Researcher: The target is the divalent-cation tolerance protein CutA from Vampirovibrio: MTLTENPDACIVLVTCGHLAEAEMIARSIVTEKLAACVNLIGEDSPIRSFYQWNGKLEESLEILLLIKTRLPLLEALQNRIRELHAYEVFEFMVLGIQAGSPDYLAWLTEGTMKA

The starting binder is an antibody Fv: VH: EVQLVESGGGLVQPGGSLRLSCAASGFTFSSYNMNWVRQAPGKGLEWVSYIIKRGALTYYADSVKGRFTISRDNAKNSLYLQMNSLRAEDTAVYYCARGIDNPKKPDVFAHWGQGTLVTVSS VL: DIQLTQSPSSLSASVGDRVTITCQASQDVKFFVNWYQQKPGKAPKLLIYDADNLHTGVPSRFSGSGSGTDFTFTISSLQPEDIATYYCQQGYLDLPPTFGGGTKVEIK

Here is the predicted structure of the unmutated complex.
């Protein structure tokens, strides 16, 4: 199988403190064509987040969203997630997709063309 | 010096409506997600509803879904609970509650109002 | 929904006694259990978060422990002002957060 490039394709990492919030964000951004697909990671085995808060080591449970989208949509996507997210400062980290199967990358593009 | 003050409780007949308010002070209200928690007389605590700081998403306990509406007015530092189609089992003291200062711990309720009593009786 | 079962439902003890309350969750909640004190006619007050973290301003005679499904709350030396009902509450990831049935603590 030959891999192809799509320089616009990317994955965005976002974490949420409630599964219900992660689900609502996922449904909203896919429905609005800001993303082609969202994977929720941590529903049955939540991710454990370790961090410093006010000089103290804290631990929380979170759900990770893997958001498949395109670079031109990132500003609109981030603004939409800001409206829906319970955190004031939330994770929004972009990973480029070096290459992928041609059929999947075409599907990703078609699923986000209206936004 | 976080302060939360509920109001709007009272006596109402089954099927009636009430609107509760919670006035917030001593913190930046628009930066915090807010909750309603209730306690039936002589009983334990039950989470009722949650609204994120910008108001775009709201969540409800199954027992009140479709009948209660949480809302907020960040310009007025106020949280609201519109309660419709009230039932006898909705009789409770209703508290508004704010989480601990760490937003990654949304279910740690560090600040509570004094509560307002809602009695649903014919 | 995750059910929390507190034991006992009530207890009486003398000033200075060690008091222990247990909370059992219907499923693994890791360490995400909080403890609240509620005096008659007052709102709940957060004492302990995440099983064993003492909230700011709470006296050191209060402590908590546990993980998974079994949690313990302890008052090392009961004081007259500790007469209250104590609640455990889970905040394990998904809504709704739920509370135990409460334990009423009285002085003999």

Where does it sit?

Modeller: It covers the target's His18 loop and adjoining helix, the strands carrying Tyr51, Trp53 and Glu58 to Ile63, and the stretch from Arg82 to Glu88. H: and L: mark the antibody's heavy and light chains, each numbered sequentially; unprefixed residues are the target's. Every structure and outcome here is computed, not measured.

Researcher: How do H:Y59E, L:F31L, L:D50W and L:L93F together affect recognition?

Modeller: Predicted recognition suffers badly, so the starting design remains the parent, our running best. In it, H:Tyr59 rests on Ala20 and Glu21, L:Phe31 meets Glu59, L:Asp50 lies near the like-charged Glu58, and L:Leu93 covers Pro46 and Leu61 to Ile63. The mutant cannot be placed reliably, so no new contacts explain the loss.

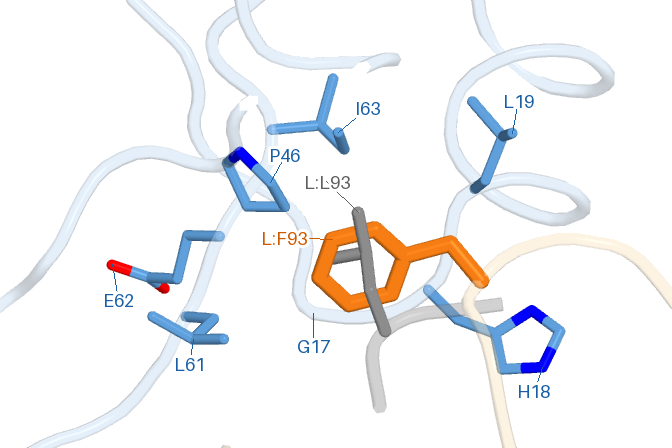
L:L93F is shown with the old side chain gray, the new one orange, and target residues including Pro46, Leu61 and Ile63 blue. Here and below, any dashes link polar atoms that lie close in one sampled model; only those that persist from model to model count as bonds in the text.

Researcher: Is H:N102I with H:K104T, L:Y49K and L:Y92M an upgrade?

Modeller: No, it's a predicted downgrade. H:Thr104 hydrogen-bonds to Tyr51 and Ser60 but lacks lysine's salt bridge to Glu62. L:Lys49 trades hydrogen bonds to Lys56 and Glu58 for a Glu58 salt bridge, which H:Lys105 loses. H:Ile102 gives up a Tyr51 hydrogen bond, and L:Met92 loses Pro46. Disrupted charge pairing may contribute.

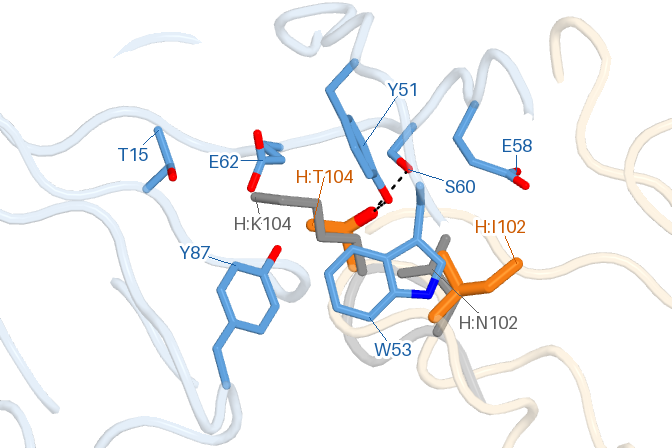
H:K104T and H:N102I are shown with target Tyr51, Trp53, Ser60 and Glu62.

Researcher: Give a verdict on H:K53R: tighter, looser or the same?

Modeller: Tighter, as modelled, and this becomes the parent. Lysine hydrogen-bonds to the backbone of His85, Ala86 and Tyr87. Arginine bonds to that of Arg82, His85 and Tyr87 and lies against Tyr87 and Glu88, while H:Ser31 gains a bond to Glu88. Its broad guanidinium group probably suits this run of carbonyls.

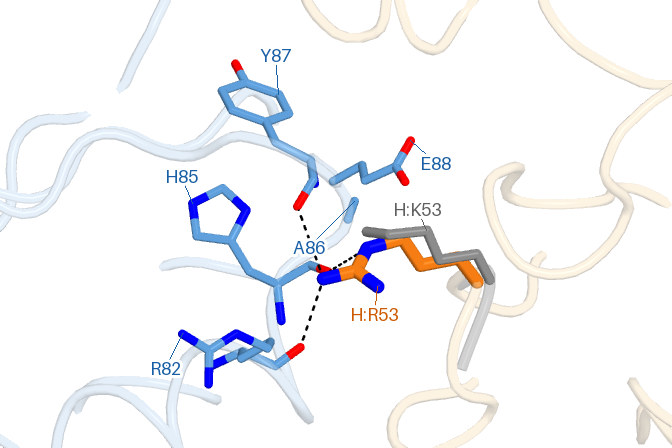
H:K53R is shown with target Arg82 and His85 to Glu88.

Researcher: Does the mutant with H:D101T, H:K104E, L:F32K and L:Y92V lose affinity?

Modeller: Yes, predicted affinity falls sharply. H:Glu104 loses the Glu62 salt bridge and Ser60 hydrogen bond, and an acid probably fits poorly beside this acidic strand. However, L:Lys32 also loses Ser60, L:Val92 only grazes Leu61, and H:Thr101 drops a faint Trp53 contact, so blame may be shared.

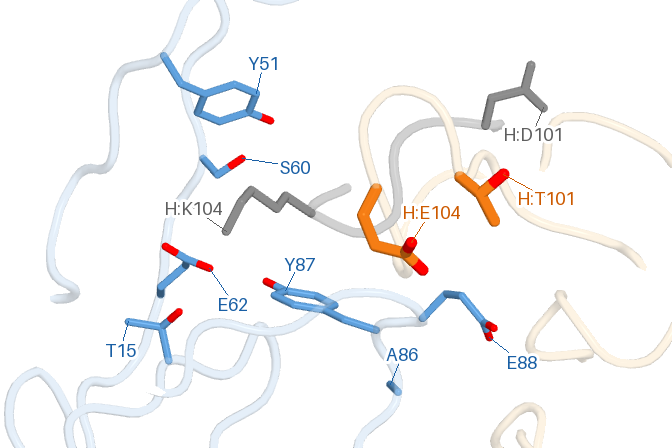
H:K104E and H:D101T are shown with target Tyr51, Ser60, Glu62 and Tyr87.

Researcher: What would you expect from H:N33W, H:I52H, H:R53M and H:A56N?

Modeller: Expect much weaker binding. H:Trp33 leaves Ala86 for His18, and H:Met53 cannot make arginine's hydrogen bonds. H:His52 swaps packing on Leu84 and Ala86 for bonds to Glu21 and the Leu84 backbone, while H:Asn56 loses Leu84. The disturbed hold around Ala86 is a plausible cause.

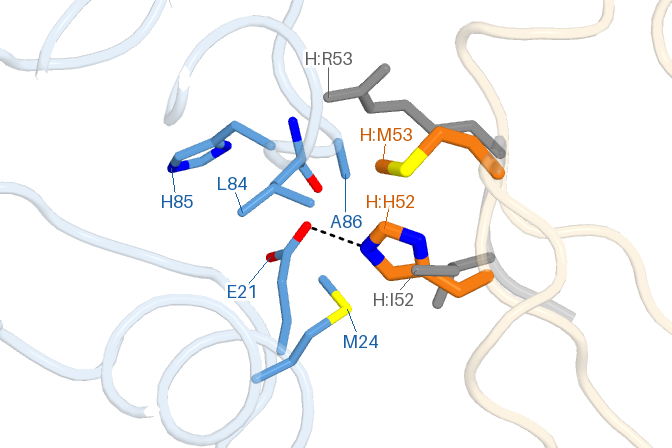
H:I52H and H:R53M are shown with target Glu21, Leu84 and Ala86, the old binder overlaid on the new pose.

Researcher: Help me understand how H:R54N, H:Y59H, H:K105H and H:P106Q affect recognition.

Modeller: Recognition suffers greatly in the prediction. H:His105 gains a Tyr51 hydrogen bond but loses the Glu58 salt bridge, and neighbouring H:Lys104 loses its Ser60 bond. H:Asn54 exchanges packing on Arg82 and Glu83 for a bond to the Glu83 backbone, H:His59 loses Glu21, and H:Gln106 adds Tyr87. No single culprit can be identified.

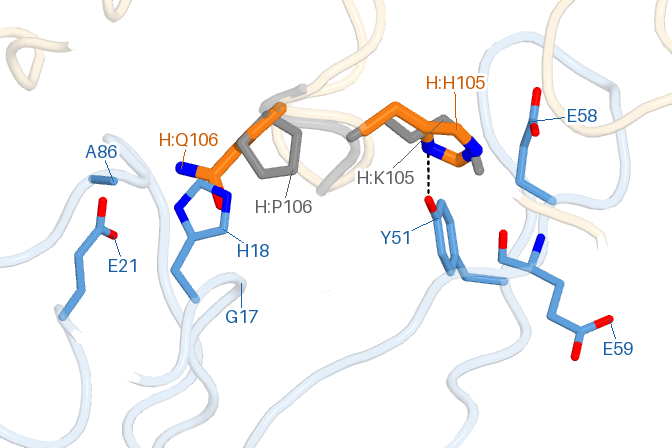
H:K105H and H:P106Q are shown with target His18, Tyr51, Glu58 and Glu59.

Researcher: Is H:R53P an upgrade over the parent?

Modeller: No, it's a computed downgrade. Proline touches Ala86 but has no donor to replace arginine's hydrogen bonds to the target backbone. H:Asn33 also loses its hold on Ala86, suggesting that the damage spreads.

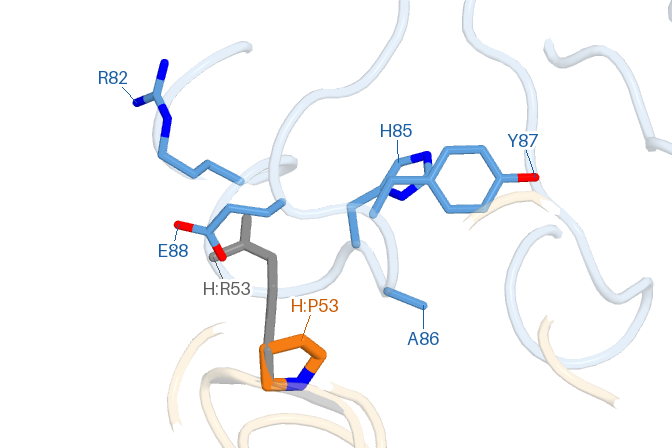
H:R53P is shown with target Arg82, His85, Ala86 and Tyr87.

Researcher: Tighter, looser or the same for H:Y59A, H:N102L, L:F32L and L:L95N?

Modeller: About the same, by prediction, so the parent stays. H:Ala59 lets go of Ala20 and Glu21, and L:Asn95 of His18. H:Leu102 keeps Trp53 without Tyr51, and L:Leu32 keeps Leu61 without Ser60. Either the lost contacts matter little, or gains such as a salt bridge from H:Arg53 to Glu88 offset them.

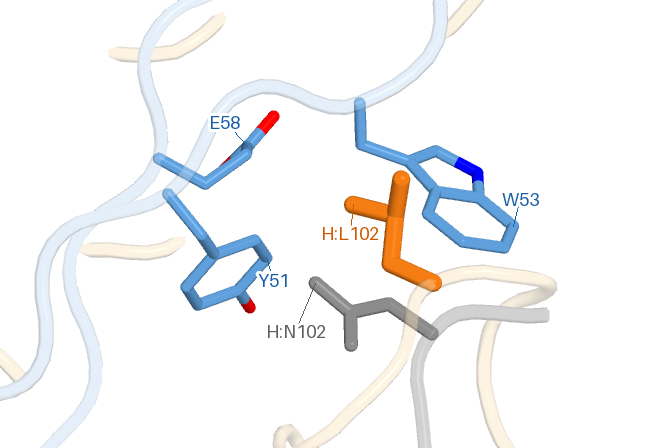
H:N102L is shown with target Tyr51, Trp53 and Glu58.

Researcher: Does the H:N33Y mutant lose affinity?

Modeller: Yes, a large loss is predicted. Tyrosine still touches Ala86, but asparagine's hydrogen bond to that residue's backbone disappears. Tryptophan also loses it, so this CDR-H1 position appears to need a compact side chain with a well-placed donor.

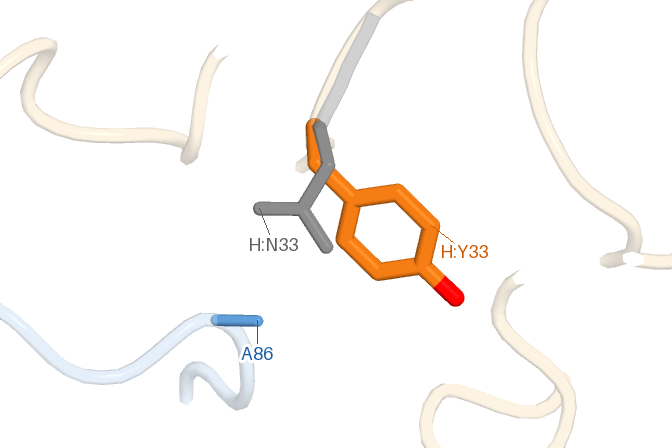
H:N33Y is shown with target Ala86.

Researcher: What would you expect from H:A56G, H:L57A, H:P106L and L:L93Y?

Modeller: Expect stronger binding, probably; all four changes enter the parent. Where proline meets only His18, H:Leu106 also reaches Gly17, Ala86 and Tyr87. L:Tyr93 keeps Pro46 and Ile63, adds Leu19, Glu43 and Leu61, and hydrogen-bonds to the backbones of Glu43 and Leu19, the latter through its own backbone. This fuller packing may outweigh the fading Leu84 contacts of H:Gly56 and H:Ala57 and the loss of H:Arg53's bonds to Arg82 and His85.

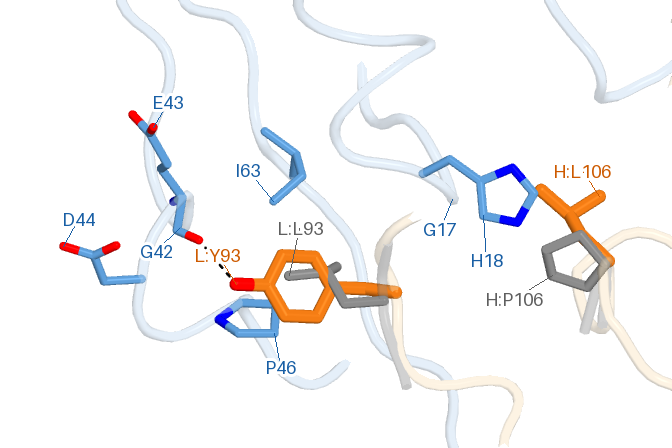
L:L93Y and H:P106L are shown with target Gly17, His18, Glu43 and Pro46.

Researcher: What does H:I52V do to recognition?

Modeller: Modelled recognition looks essentially the same, and the parent keeps isoleucine. Both branched side chains sit against Leu84, His85 and Ala86, so the extra carbon seems dispensable.

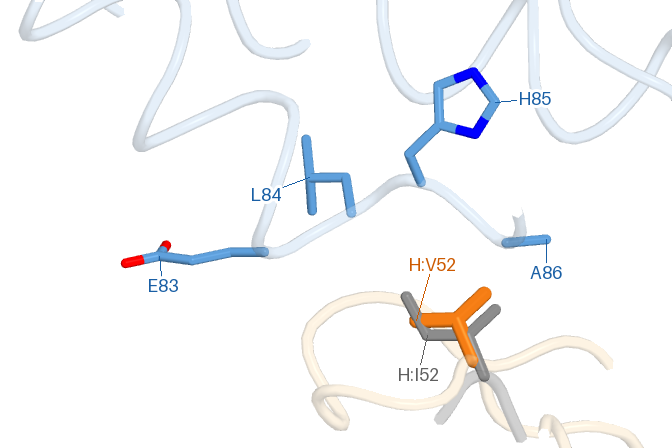
H:I52V is shown with target Glu83 to Ala86.

Researcher: Is H:S30G with H:N102I, L:F31I and L:F32Y an upgrade?

Modeller: Yes, it's a predicted upgrade and the new parent. L:Tyr32 retains the ring's contacts with Ser60 and Leu61 and adds a hydrogen bond to Glu59, which L:Ile31 now only brushes. H:Ile102 keeps Trp53 and trades Tyr51 for Glu58, while the H:Asp101 backbone bonds to Trp53. H:Gly30, like serine, makes no lasting contact. The added hydroxyl may help, but its effect isn't isolated.

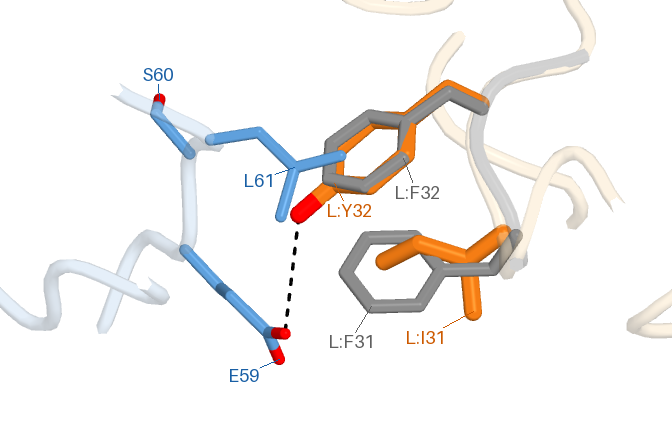
L:F32Y and L:F31I are shown with target Glu59, Ser60 and Leu61.

Researcher: What's the verdict on H:P103D, L:Y32N, L:Y93H and L:L95Y?

Modeller: Looser, as computed. L:Asn32 loses Glu59 and Ser60, and L:His93 keeps tyrosine's hydrogen bonds but no longer packs against Leu19, Glu43 or Leu61. H:Asp103 leaves Tyr51 and bonds to the Glu88 and Val89 backbone, while L:Tyr95 adds a His18 bond. The new bonds apparently don't repay the losses.

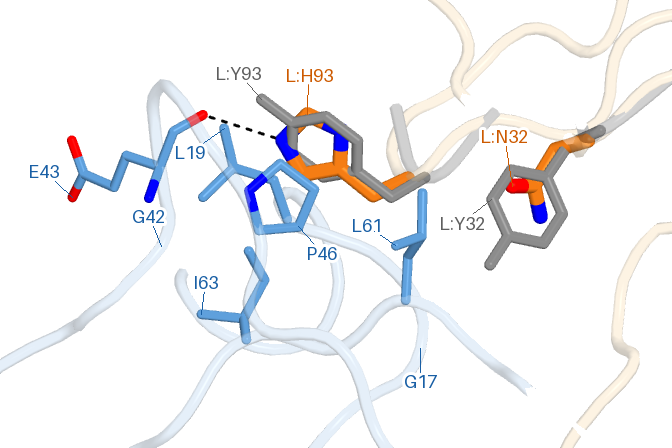
L:Y93H and L:Y32N are shown with target Leu19, Glu43, Pro46 and Leu61.

Researcher: Does L:D94R cost affinity?

Modeller: No, predicted affinity is preserved, and the parent stays. Aspartate's Leu19 contact gives way to a salt bridge with Asp44 and a bond to the Glu43 backbone. These may only repay the cost of removing water from arginine and fixing it in place.

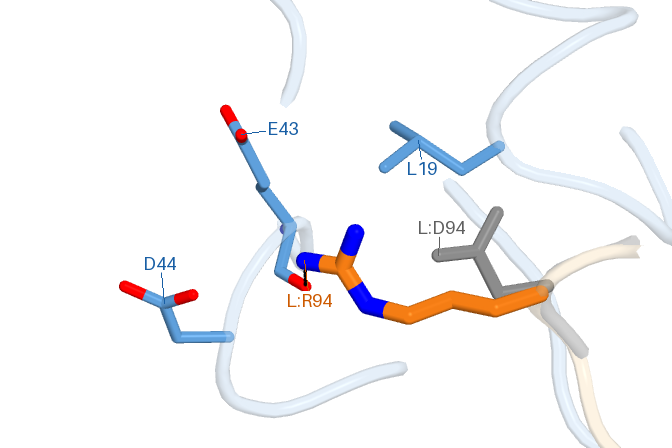
L:D94R is shown with target Leu19, Glu43 and Asp44.

Researcher: What would you expect with H:G56V, H:A57V, H:I102D and H:D107V?

Modeller: Expect far weaker binding. H:Asp102 regains the Tyr51 bond but brings negative charge near Glu58, and H:Val107 loses aspartate's hydrogen bond and packing with His18. Either could outweigh the firmer contacts that H:Val56 makes with Glu83, and H:Val57 with Met24 and Leu84.

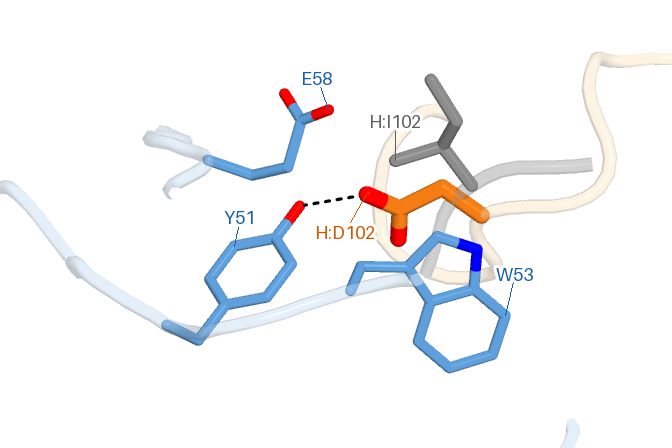
H:I102D is shown with target Tyr51, Trp53 and Glu58.

Researcher: How does L:P97V affect recognition?

Modeller: Predicted recognition is essentially unchanged, so proline stays. Neither side chain at this CDR-L3 position touches the target consistently.

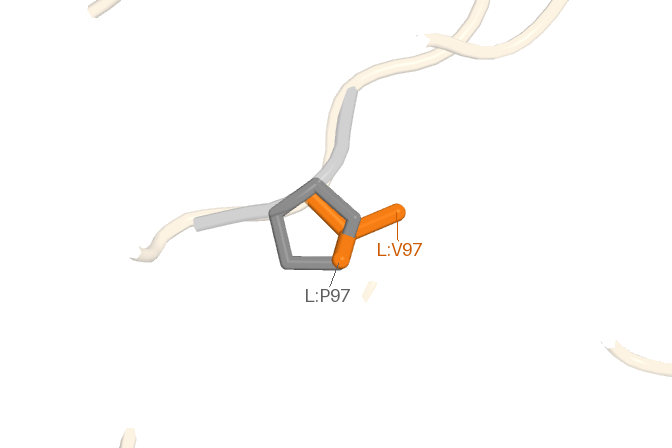
L:P97V is shown with no target residue near enough to draw.

Researcher: Which design is best overall?

Modeller: The one carrying H:S30G, H:K53R, H:A56G, H:L57A, H:N102I, H:P106L, L:F31I, L:F32Y and L:L93Y. It has a confidently modelled interface and is predicted to bind far better than the start: VH: EVQLVESGGGLVQPGGSLRLSCAASGFTFGSYNMNWVRQAPGKGLEWVSYIIRRGGATYYADSVKGRFTISRDNAKNSLYLQMNSLRAEDTAVYYCARGIDIPKKLDVFAHWGQGTLVTVSS VL: DIQLTQSPSSLSASVGDRVTITCQASQDVKIYVNWYQQKPGKAPKLLIYDADNLHTGVPSRFSGSGSGTDFTFTISSLQPEDIATYYCQQGYYDLPPTFGGGTKVEIK

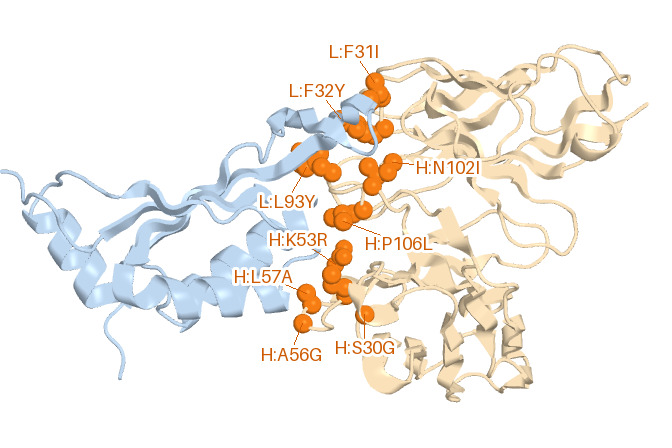
The whole final complex shows the target pale blue, the binder pale orange, and side chains differing from the start as orange spheres.

Researcher: What does this target want from a binder?

Modeller: The predictions favor hydrogen-bond donors facing the backbone around Ala86: compact H:Asn33 and long, positive H:Arg53, both supported by single changes. Beside them, H:Ile52 can equally be valine.

Less certainly, because the changes come in groups, they favor hydrophobic H:Leu106 between His18 and Tyr87, and tyrosines that both pack and hydrogen-bond, L:Tyr93 near Pro46 and L:Tyr32 at Glu59. They also favor keeping H:Lys104 and H:Lys105 along the acidic strand, H:Asp107 on His18, and an uncharged residue such as H:Ile102 against Trp53.

They argue against aromatic replacements for H:Asn33, replacements for H:Arg53 that cannot donate hydrogen bonds, and new acids facing Glu58 or Glu62.